# Reading Substitutions in a Minibinder for DnaJ

The starting design is a 63-residue minibinder that lays two strands, a helix and a tail against the molecular chaperone DnaJ from Bradyrhizobium.

Target sequence: MREIALAFLLVLAGATPWPVSAAPDAASYPTAAAALEALRAKPGVKTSVRSGWTVIEDGATLSLWSFPPAGHPAYPAAIQRRVVQEGSDVVIRMNVLCEASRVACDALVADFEALNGRIRKEMQR

Starting design: MKLKLHLEPQDDIQYNESEDGGIHTYEVEPLFFSILEKDVSEEEIKKFAKEVYEFLKKFIIVQ

Modelled complex:
């Protein structure tokens, strides 16, 4: 009954359509360093450093990755924010991998939630 | 691009958290930009998604 899914596997030769949700989530990496290394190697990304943070813009998947510096309480960590179309909605999804203490990692997530909330406010202007 | 938007308030921050070997992972509830305008094309939705992404890039790190 699910024969259509197998047809996608046959189209991998050269000029193939990219799967819509093929980009790995932050949680699919074993460590934040592994995510950083994979993303640095990805063609088409833009890597920059802001206030010690490594930022990777992956425009092909509308993804923005933030990696705190070694002095940050939540280091090492990877914060992935991705703009995704979900039906008639456009959403910002956030996935975090964090290898610090529970308290530090929770604070990191809360800080980015507050940051994301400002995006909503500014988009309404 | 001008679209009619509906933004849900997030009174409760909901996420799935797991710990495996001292590594914490979080899947955080998305911030929704619901499009209320009728008969919006796929191209217009994609264009809006890129606009949201360009806006997101203005909020890169916590400051």
């Amino acid at each position: 009954m699910r024969e259509i899914a197998l047809a996608f596997l046959l189209v991998l030769a050269g000029a193939t359509p990219w799967p819509v949700s093929a980009a790995p989530d932050a949680a699919s990496y074993p460590t934040a360093a592994a995510a950083l290394e994979a993303l640095r190697a990805k063609p088409g990304v833009k890597t920059s450093v802001r206030s010690g943070w490594t930022v990777i813009e992956d425009g092909a998947t509308l993804s923005l990755w933030s990696f705190p510096p070694a002095g940050h309480p939540a280091y090492p960590a990877a914060i992935q924010r991705r703009v995704v179309q979900e039906g008639s909605d456009v959403v910002i999804r956030m996935n975090v991998l964090c290898e610090a203490s529970r308290v530090a990692c929770d604070a990191l997530v809360a800080d980015f939630e507050a940051l994301n909330g400002r995006i909503r406010k500014e988009m309404q202007r | 691009m001008k679209l009619k938007l509906h933004l849900e308030p997030q009174d409760d921050i909901q996420y799935n958290e797991s710990e495996d070997g001292g590594i914490h992972t979080y899947e955080v509830e998305p911030l929704f930009f619901s499009i209320l305008e009728k008969d919006v094309s796929e191209e217009e939705i994609k264009k809006f998604a890129k606009e949201v992404y360009e806006f997101l890039k203005k909020f890169i790190i916590v400051q």

The binder's third and fourth strands pair with the target backbone between Ser88 and Cys98. Its helix covers target Val83, Val90 and Met123, and its tail reaches target Trp53 and Leu115. All structures and binding changes here are computed predictions, not measurements.

Each step makes substitutions in the baseline, the best binder so far. Target residues are always marked as such; all others belong to the binder.

## Step 1

Problem: What does Tyr26→Leu/Phe33→Tyr do to the starting design?

Solution: It is predicted to diminish binding. On the third strand, Leu26 keeps the backbone pairing but loses tyrosine's hydrogen bonds to target Asp106 and its packing against target Val96 and Cys105. On the fourth, Tyr33 leaves target Ile92 and Met123, perhaps because its hydroxyl suits that greasy surface poorly. Either loss could be responsible.

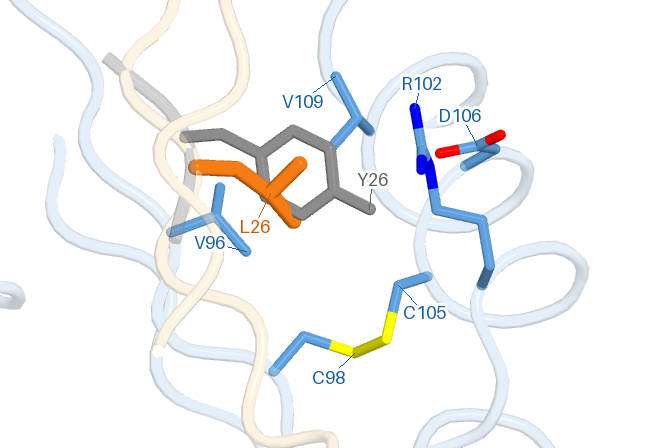
Tyr26→Leu, old side chain gray and new orange, with target Val96, Cys105, Asp106 and Val109 in blue. Here and below, any dashes link polar atoms that lie close in one sampled model; the text follows the consensus of the predictions, so the two can differ.

## Step 2

Problem: How does Tyr26→Glu/Phe32→His fare?

Solution: Predicted binding is reduced. Glu26 gives up the ring's packing and brings a negative charge near target Asp106. His32, on the fourth strand, keeps its neighbours and adds a hydrogen bond to target Asp89, making position 26 the likelier cause.

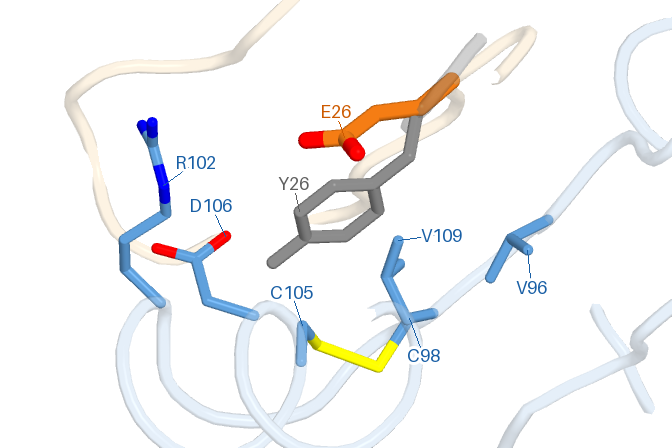
Tyr26→Glu near target Val96, Asp106 and Val109.

## Step 3

Problem: What follows from Glu17→Lys/Ser34→Glu?

Solution: Predicted binding is essentially unchanged. Position 17, on the second strand, lies between target Arg102 and Asp106, so reversing its charge swaps which one attracts and which repels. Glu34 drops serine's hydrogen bond to target Asp89.

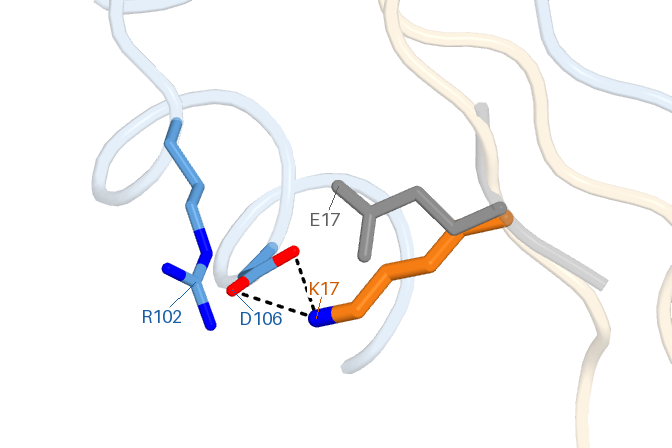
Glu17→Lys with target Arg102 and Asp106.

## Step 4

Problem: What should we expect from Tyr15→Asn/Phe59→Lys?

Solution: Predicted binding stays about level. In the tail, Lys59 still lies against target Leu115 and Ile119, and a salt bridge to target Glu122 may compensate for the missing ring. Neither residue at position 15 makes steady contact here.

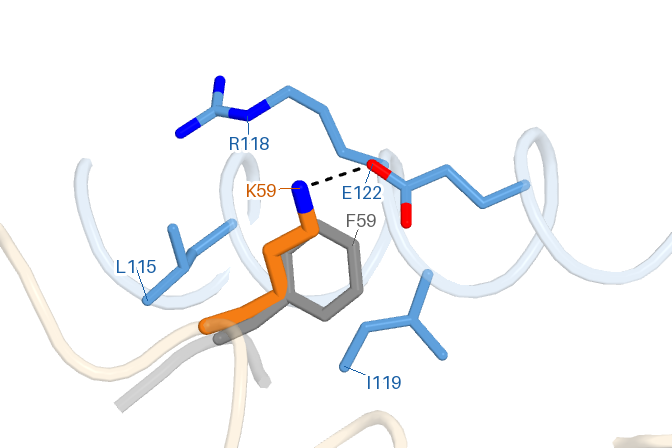
Phe59→Lys beside target Leu115, Arg118, Ile119 and Glu122.

## Step 5

Problem: Where does Phe32→Arg/Phe55→His take the design?

Solution: The pair is predicted to boost binding and becomes the baseline. Arg32 preserves the packing against target Asp89 and Val91 while adding salt bridges to target Glu86 and Asp89, a plausible match for this acidic turn. In the helix, His55 adds a hydrogen bond to target Glu122. This step cannot divide the credit.

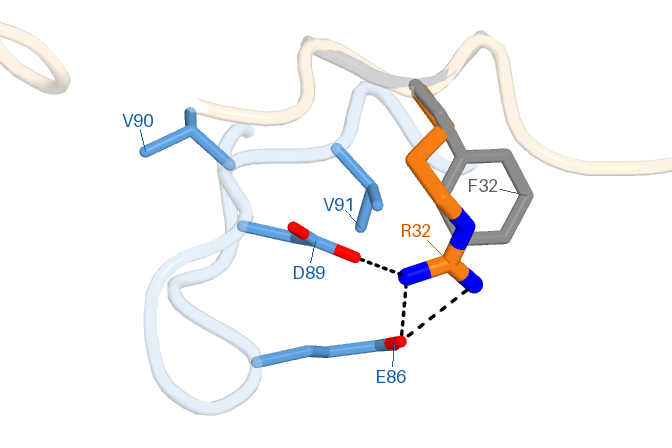
Phe32→Arg with target Glu86, Asp89 and Val91.

## Step 6

Problem: What happens with Gln10→Pro/Ile13→Pro?

Solution: Predicted binding hardly moves. Position 10 only grazes target Arg120 either way, and Pro13 loses contact with target Glu113. This binder loop seems peripheral enough to accept two rigid prolines.

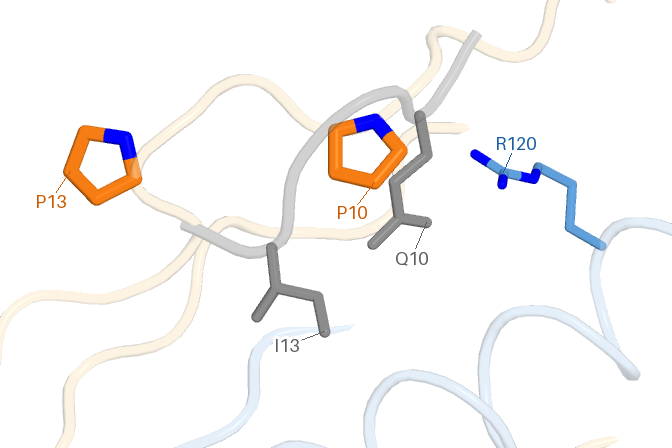
Gln10→Pro/Ile13→Pro with target Arg120, the old binder superimposed on the new pose.

## Step 7

Problem: How does Ile13→Val/Phe33→Gln compare with the baseline?

Solution: It is predicted to impair binding. Val13 still touches target Glu113, but polar Gln33 loses both the backbone pairing with target Val90 and the packing against target Ile92 and Met123. The phenyl ring probably helps hold this strand down.

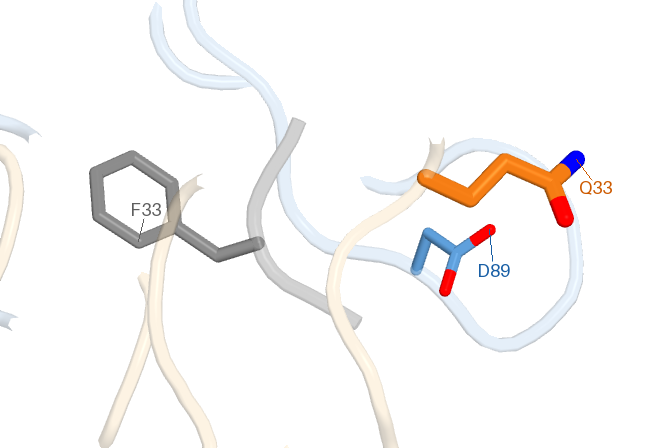
Phe33→Gln with target Asp89, the old binder overlaid on the new pose.

## Step 8

Problem: What does Ile23→Asn/Val28→Arg bring?

Solution: Predicted binding is much the same. In the loop before the third strand, Asn23 exchanges contact with target Glu99 for a hydrogen bond to the backbone of target Pro30. Arg28 retains the pairing with target Met94 and adds a salt bridge to target Glu113. New polar contacts need not yield a net gain, since they displace water.

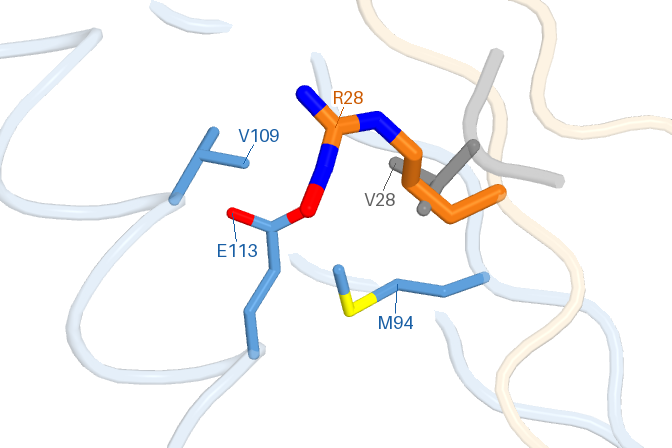
Val28→Arg near target Met94, Val109 and Glu113.

## Step 9

Problem: What is the effect of Gln10→Arg/Tyr53→Gln?

Solution: Predicted binding is about unchanged. Arg10 remains marginal to the interface. In the helix, Gln53 keeps only target Leu62, losing tyrosine's wider packing and its hydrogen bonds to the backbone of target Asp58 and Ser63. The contacts do not explain why this costs so little.

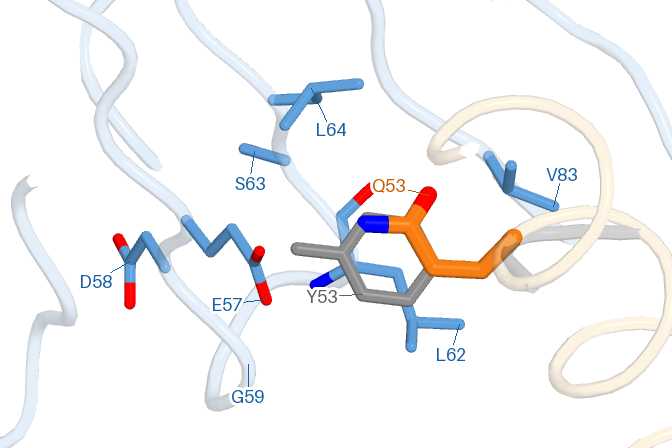
Tyr53→Gln with target Asp58, Leu62, Ser63 and Val83.

## Step 10

Problem: How does the design respond to Ile23→Phe/Phe33→Gln?

Solution: Predicted binding is sharply reduced. Phe23 touches target Leu97 and Glu99, as isoleucine does. Gln33 again loses the ring's contacts, and now Leu31 also unpairs from target Ile92. That further loosening may explain the larger drop than in step 7, though a role for Phe23 cannot be excluded.

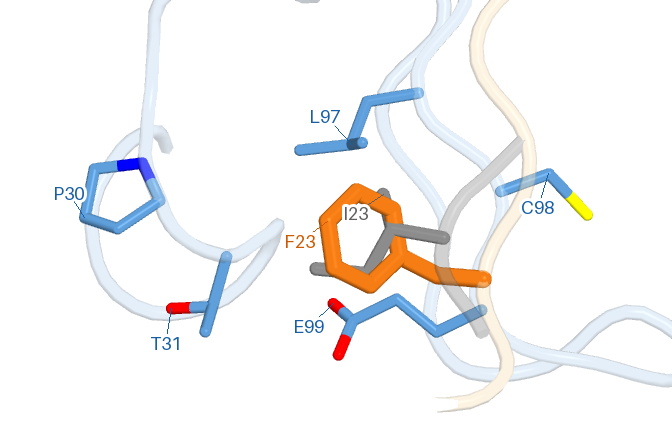
Ile23→Phe beside target Pro30, Leu97 and Glu99.

## Step 11

Problem: What comes of Leu31→Lys/Ser34→Lys?

Solution: Predicted binding holds roughly steady. Lys31 keeps leucine's contacts with target Ile92, Asn116 and Arg120, presumably through its long carbon chain, and forms a salt bridge with target Glu113. Lys34 rests against target Asp89 without serine's hydrogen bond.

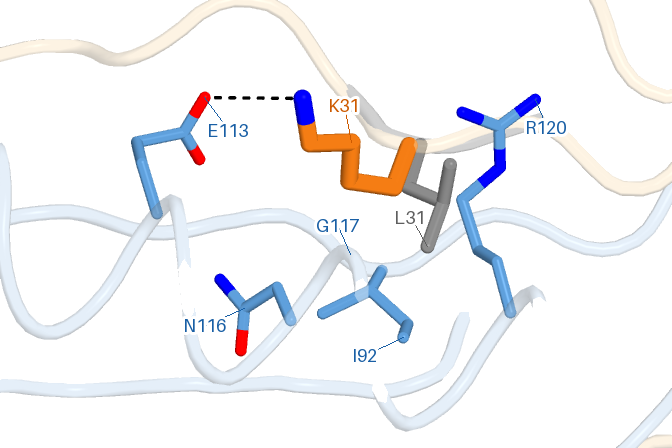
Leu31→Lys among target Ile92, Glu113, Asn116 and Arg120.

## Step 12

Problem: What do we get from Glu17→Gln/Tyr26→Gln?

Solution: These substitutions are predicted to diminish binding. Gln17 loses the salt bridge to target Arg102, and the Gln26 side chain retains only target Val109. Since position 17 tolerates charge reversal in step 3, the missing tyrosine is the stronger suspect.

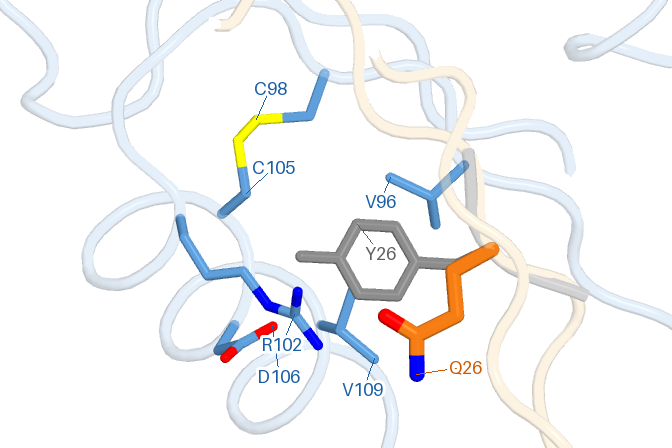
Tyr26→Gln with target Val96, Cys105, Asp106 and Val109.

## Step 13

Problem: How does Ile13→Lys/Gly22→Lys turn out?

Solution: There is little change in predicted binding. Lys13 replaces packing against target Glu113 with a salt bridge. In another loop, Lys22 merely skims target Cys98 through Ala100, as glycine does.

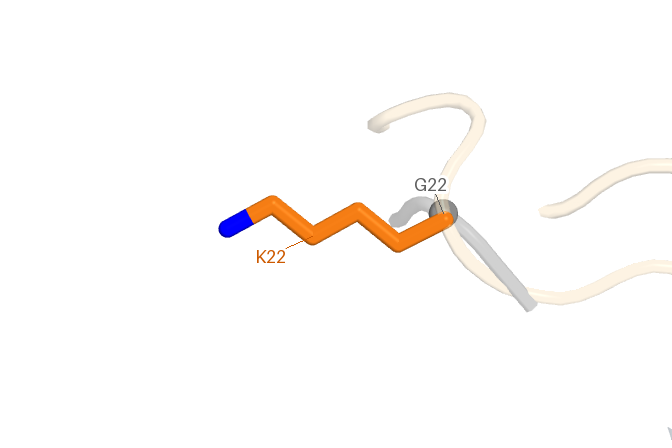
Gly22→Lys, with no target residue near enough to draw.

## Step 14

Problem: What about Arg32→Trp/Tyr53→Asn?

Solution: Together they are predicted to impair binding. Trp32 touches target Glu86 and Asp89 but cannot form salt bridges, while Asn53 keeps only target Leu62. A similar loss at position 53 is tolerated in step 9, which points toward the missing charge without proving it.

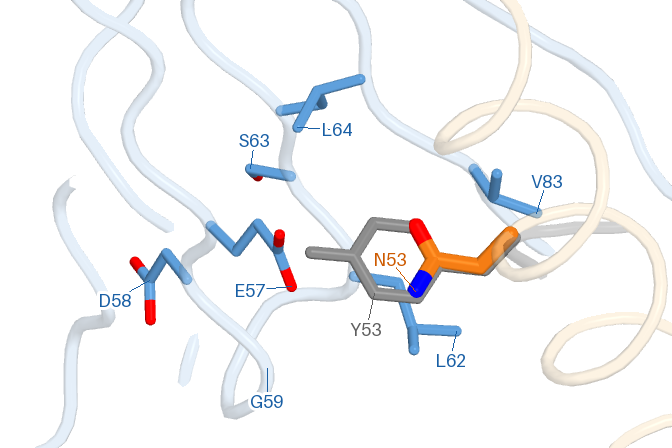
Tyr53→Asn near target Asp58, Leu62, Ser63 and Val83.

## Step 15

Problem: Where does Ile13→Tyr/Val62→Glu leave us?

Solution: Predicted binding is nearly unaltered. Tyr13 makes only glancing contact, and Glu62 withdraws from valine's largely hydrophobic site at target Trp53, Phe112 and Leu115. The tail's tip may matter less than its contacts suggest.

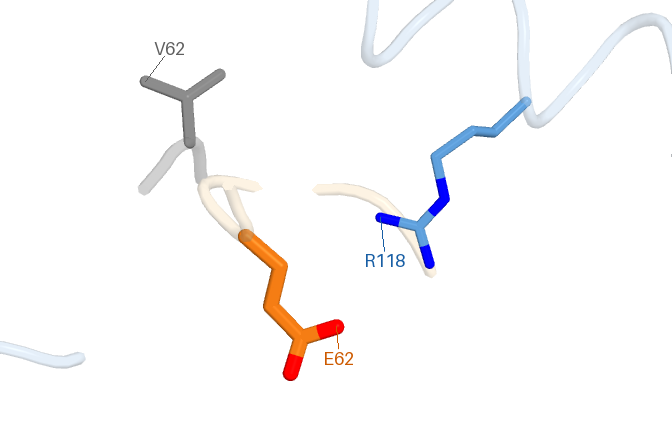
Val62→Glu with target Arg118, the old binder superimposed on the new pose.

## Step 16

Problem: What results from Gly22→Lys/Ile60→Lys?

Solution: Predicted binding is improved, and both substitutions enter the baseline. Lys22 scarcely reaches the target. In the tail, Lys60 keeps target Val55 and Ser66 and gains a backbone hydrogen bond to target Arg81, but sheds some packing and approaches positively charged target Arg50. Step 13 hints that Lys60 matters more than Lys22, yet these mixed contacts do not clearly explain the gain.

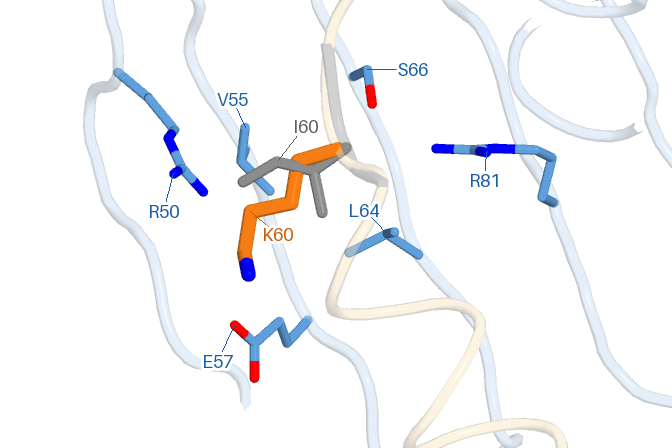
Ile60→Lys among target Arg50, Val55, Ser66 and Arg81.

## Step 17

Problem: How does Val28→Met/Ile61→Trp perform?

Solution: Predicted binding is effectively unchanged. Met28 extends beyond target Met94 to target Val109 and Glu113. In the tail, Trp61 keeps target Arg50 and Trp53 and adds target Ser48, Val49 and Val55. Covering more surface is apparently not enough here.

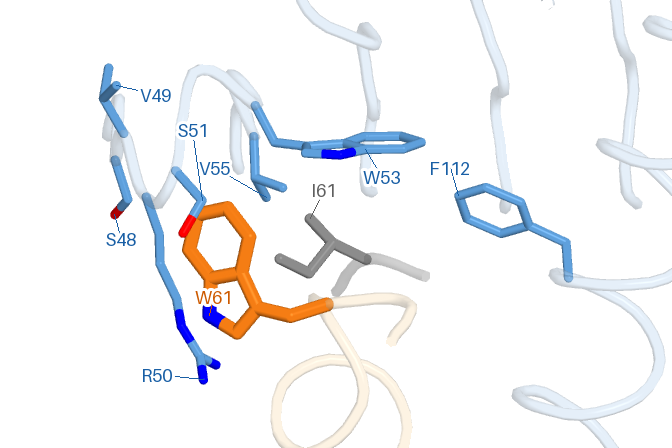
Ile61→Trp with target Ser48, Val49, Arg50, Trp53 and Val55.

## Step 18

Problem: What does Leu5→Phe/His55→Phe do?

Solution: It is predicted to improve binding and becomes the baseline. On the first strand, Phe5 reaches target Met123, whereas leucine has no steady contact. Restored Phe55 trades the hydrogen bond to target Glu122 for added packing against target Ile119, still touching target Met123. Both rings plausibly suit this hydrophobic helix face, though neither is tested alone.

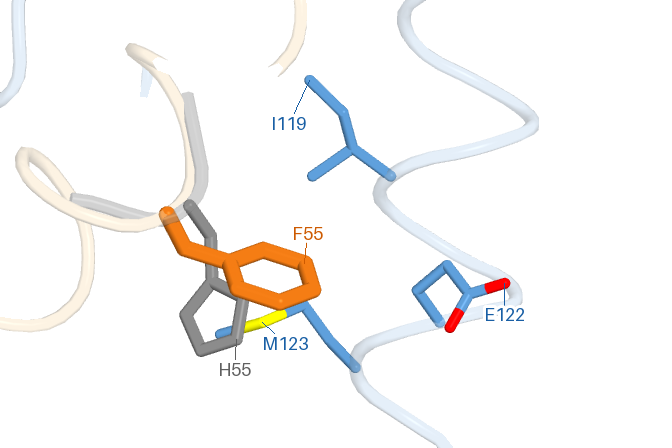
His55→Phe beside target Ile119, Glu122 and Met123.

## Step 19

Problem: What happens with Tyr26→Val/Tyr53→Glu?

Solution: Predicted binding is reduced. Val26 stays paired with target Val96 but loses the hydrogen bonds to target Asp106 and much of the packing, while Glu53 retains only target Leu62. Both may contribute, although every replacement of Tyr26 accompanies a predicted decline.

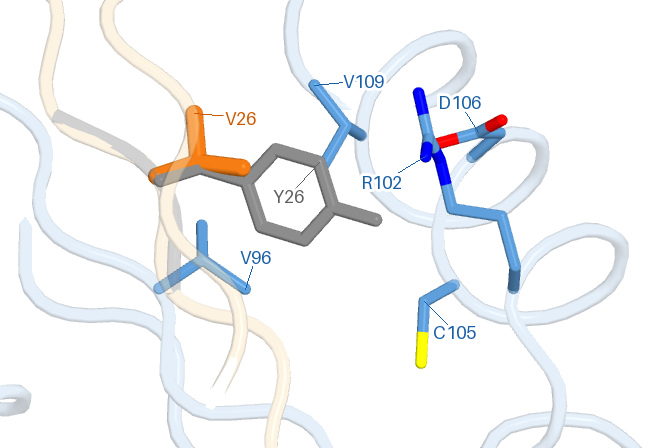
Tyr26→Val near target Val96, Cys105, Asp106 and Val109.

## What this target wants

The best design overall comes from step 18 and is predicted to bind far better than the start. It carries Leu5→Phe/Gly22→Lys/Phe32→Arg/Ile60→Lys, with position 55 back at phenylalanine.

Final design: MKLKFHLEPQDDIQYNESEDGKIHTYEVEPLRFSILEKDVSEEEIKKFAKEVYEFLKKFKIVQ

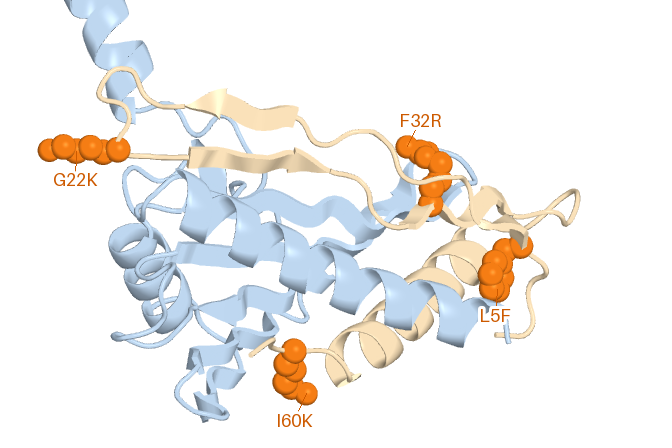
The final complex, target pale blue and binder pale orange, with side chains that differ from the start as orange spheres.

The predictions favor a binder that pairs with the target's strand and secures that pairing with two aromatics: Tyr26, which combines packing with hydrogen bonds to target Asp106, and Phe33, against target Val90 and Met123. They also favor arginine at position 32 facing target Glu86 and Asp89, hydrophobic rings at 5 and 55 around target Met123, and the lysine pair at 22 and 60, whose benefit is less well explained. Because substitutions come in pairs, these individual roles remain inferences.

Positions 10, 13, 28, 34, 61 and 62 appear permissive, and extra salt bridges or bulk there bring no clear predicted gain. The predictions argue against smaller or acidic residues at 26, polar groups at 33, even one hydroxyl, and probably removal of the positive charge at 32.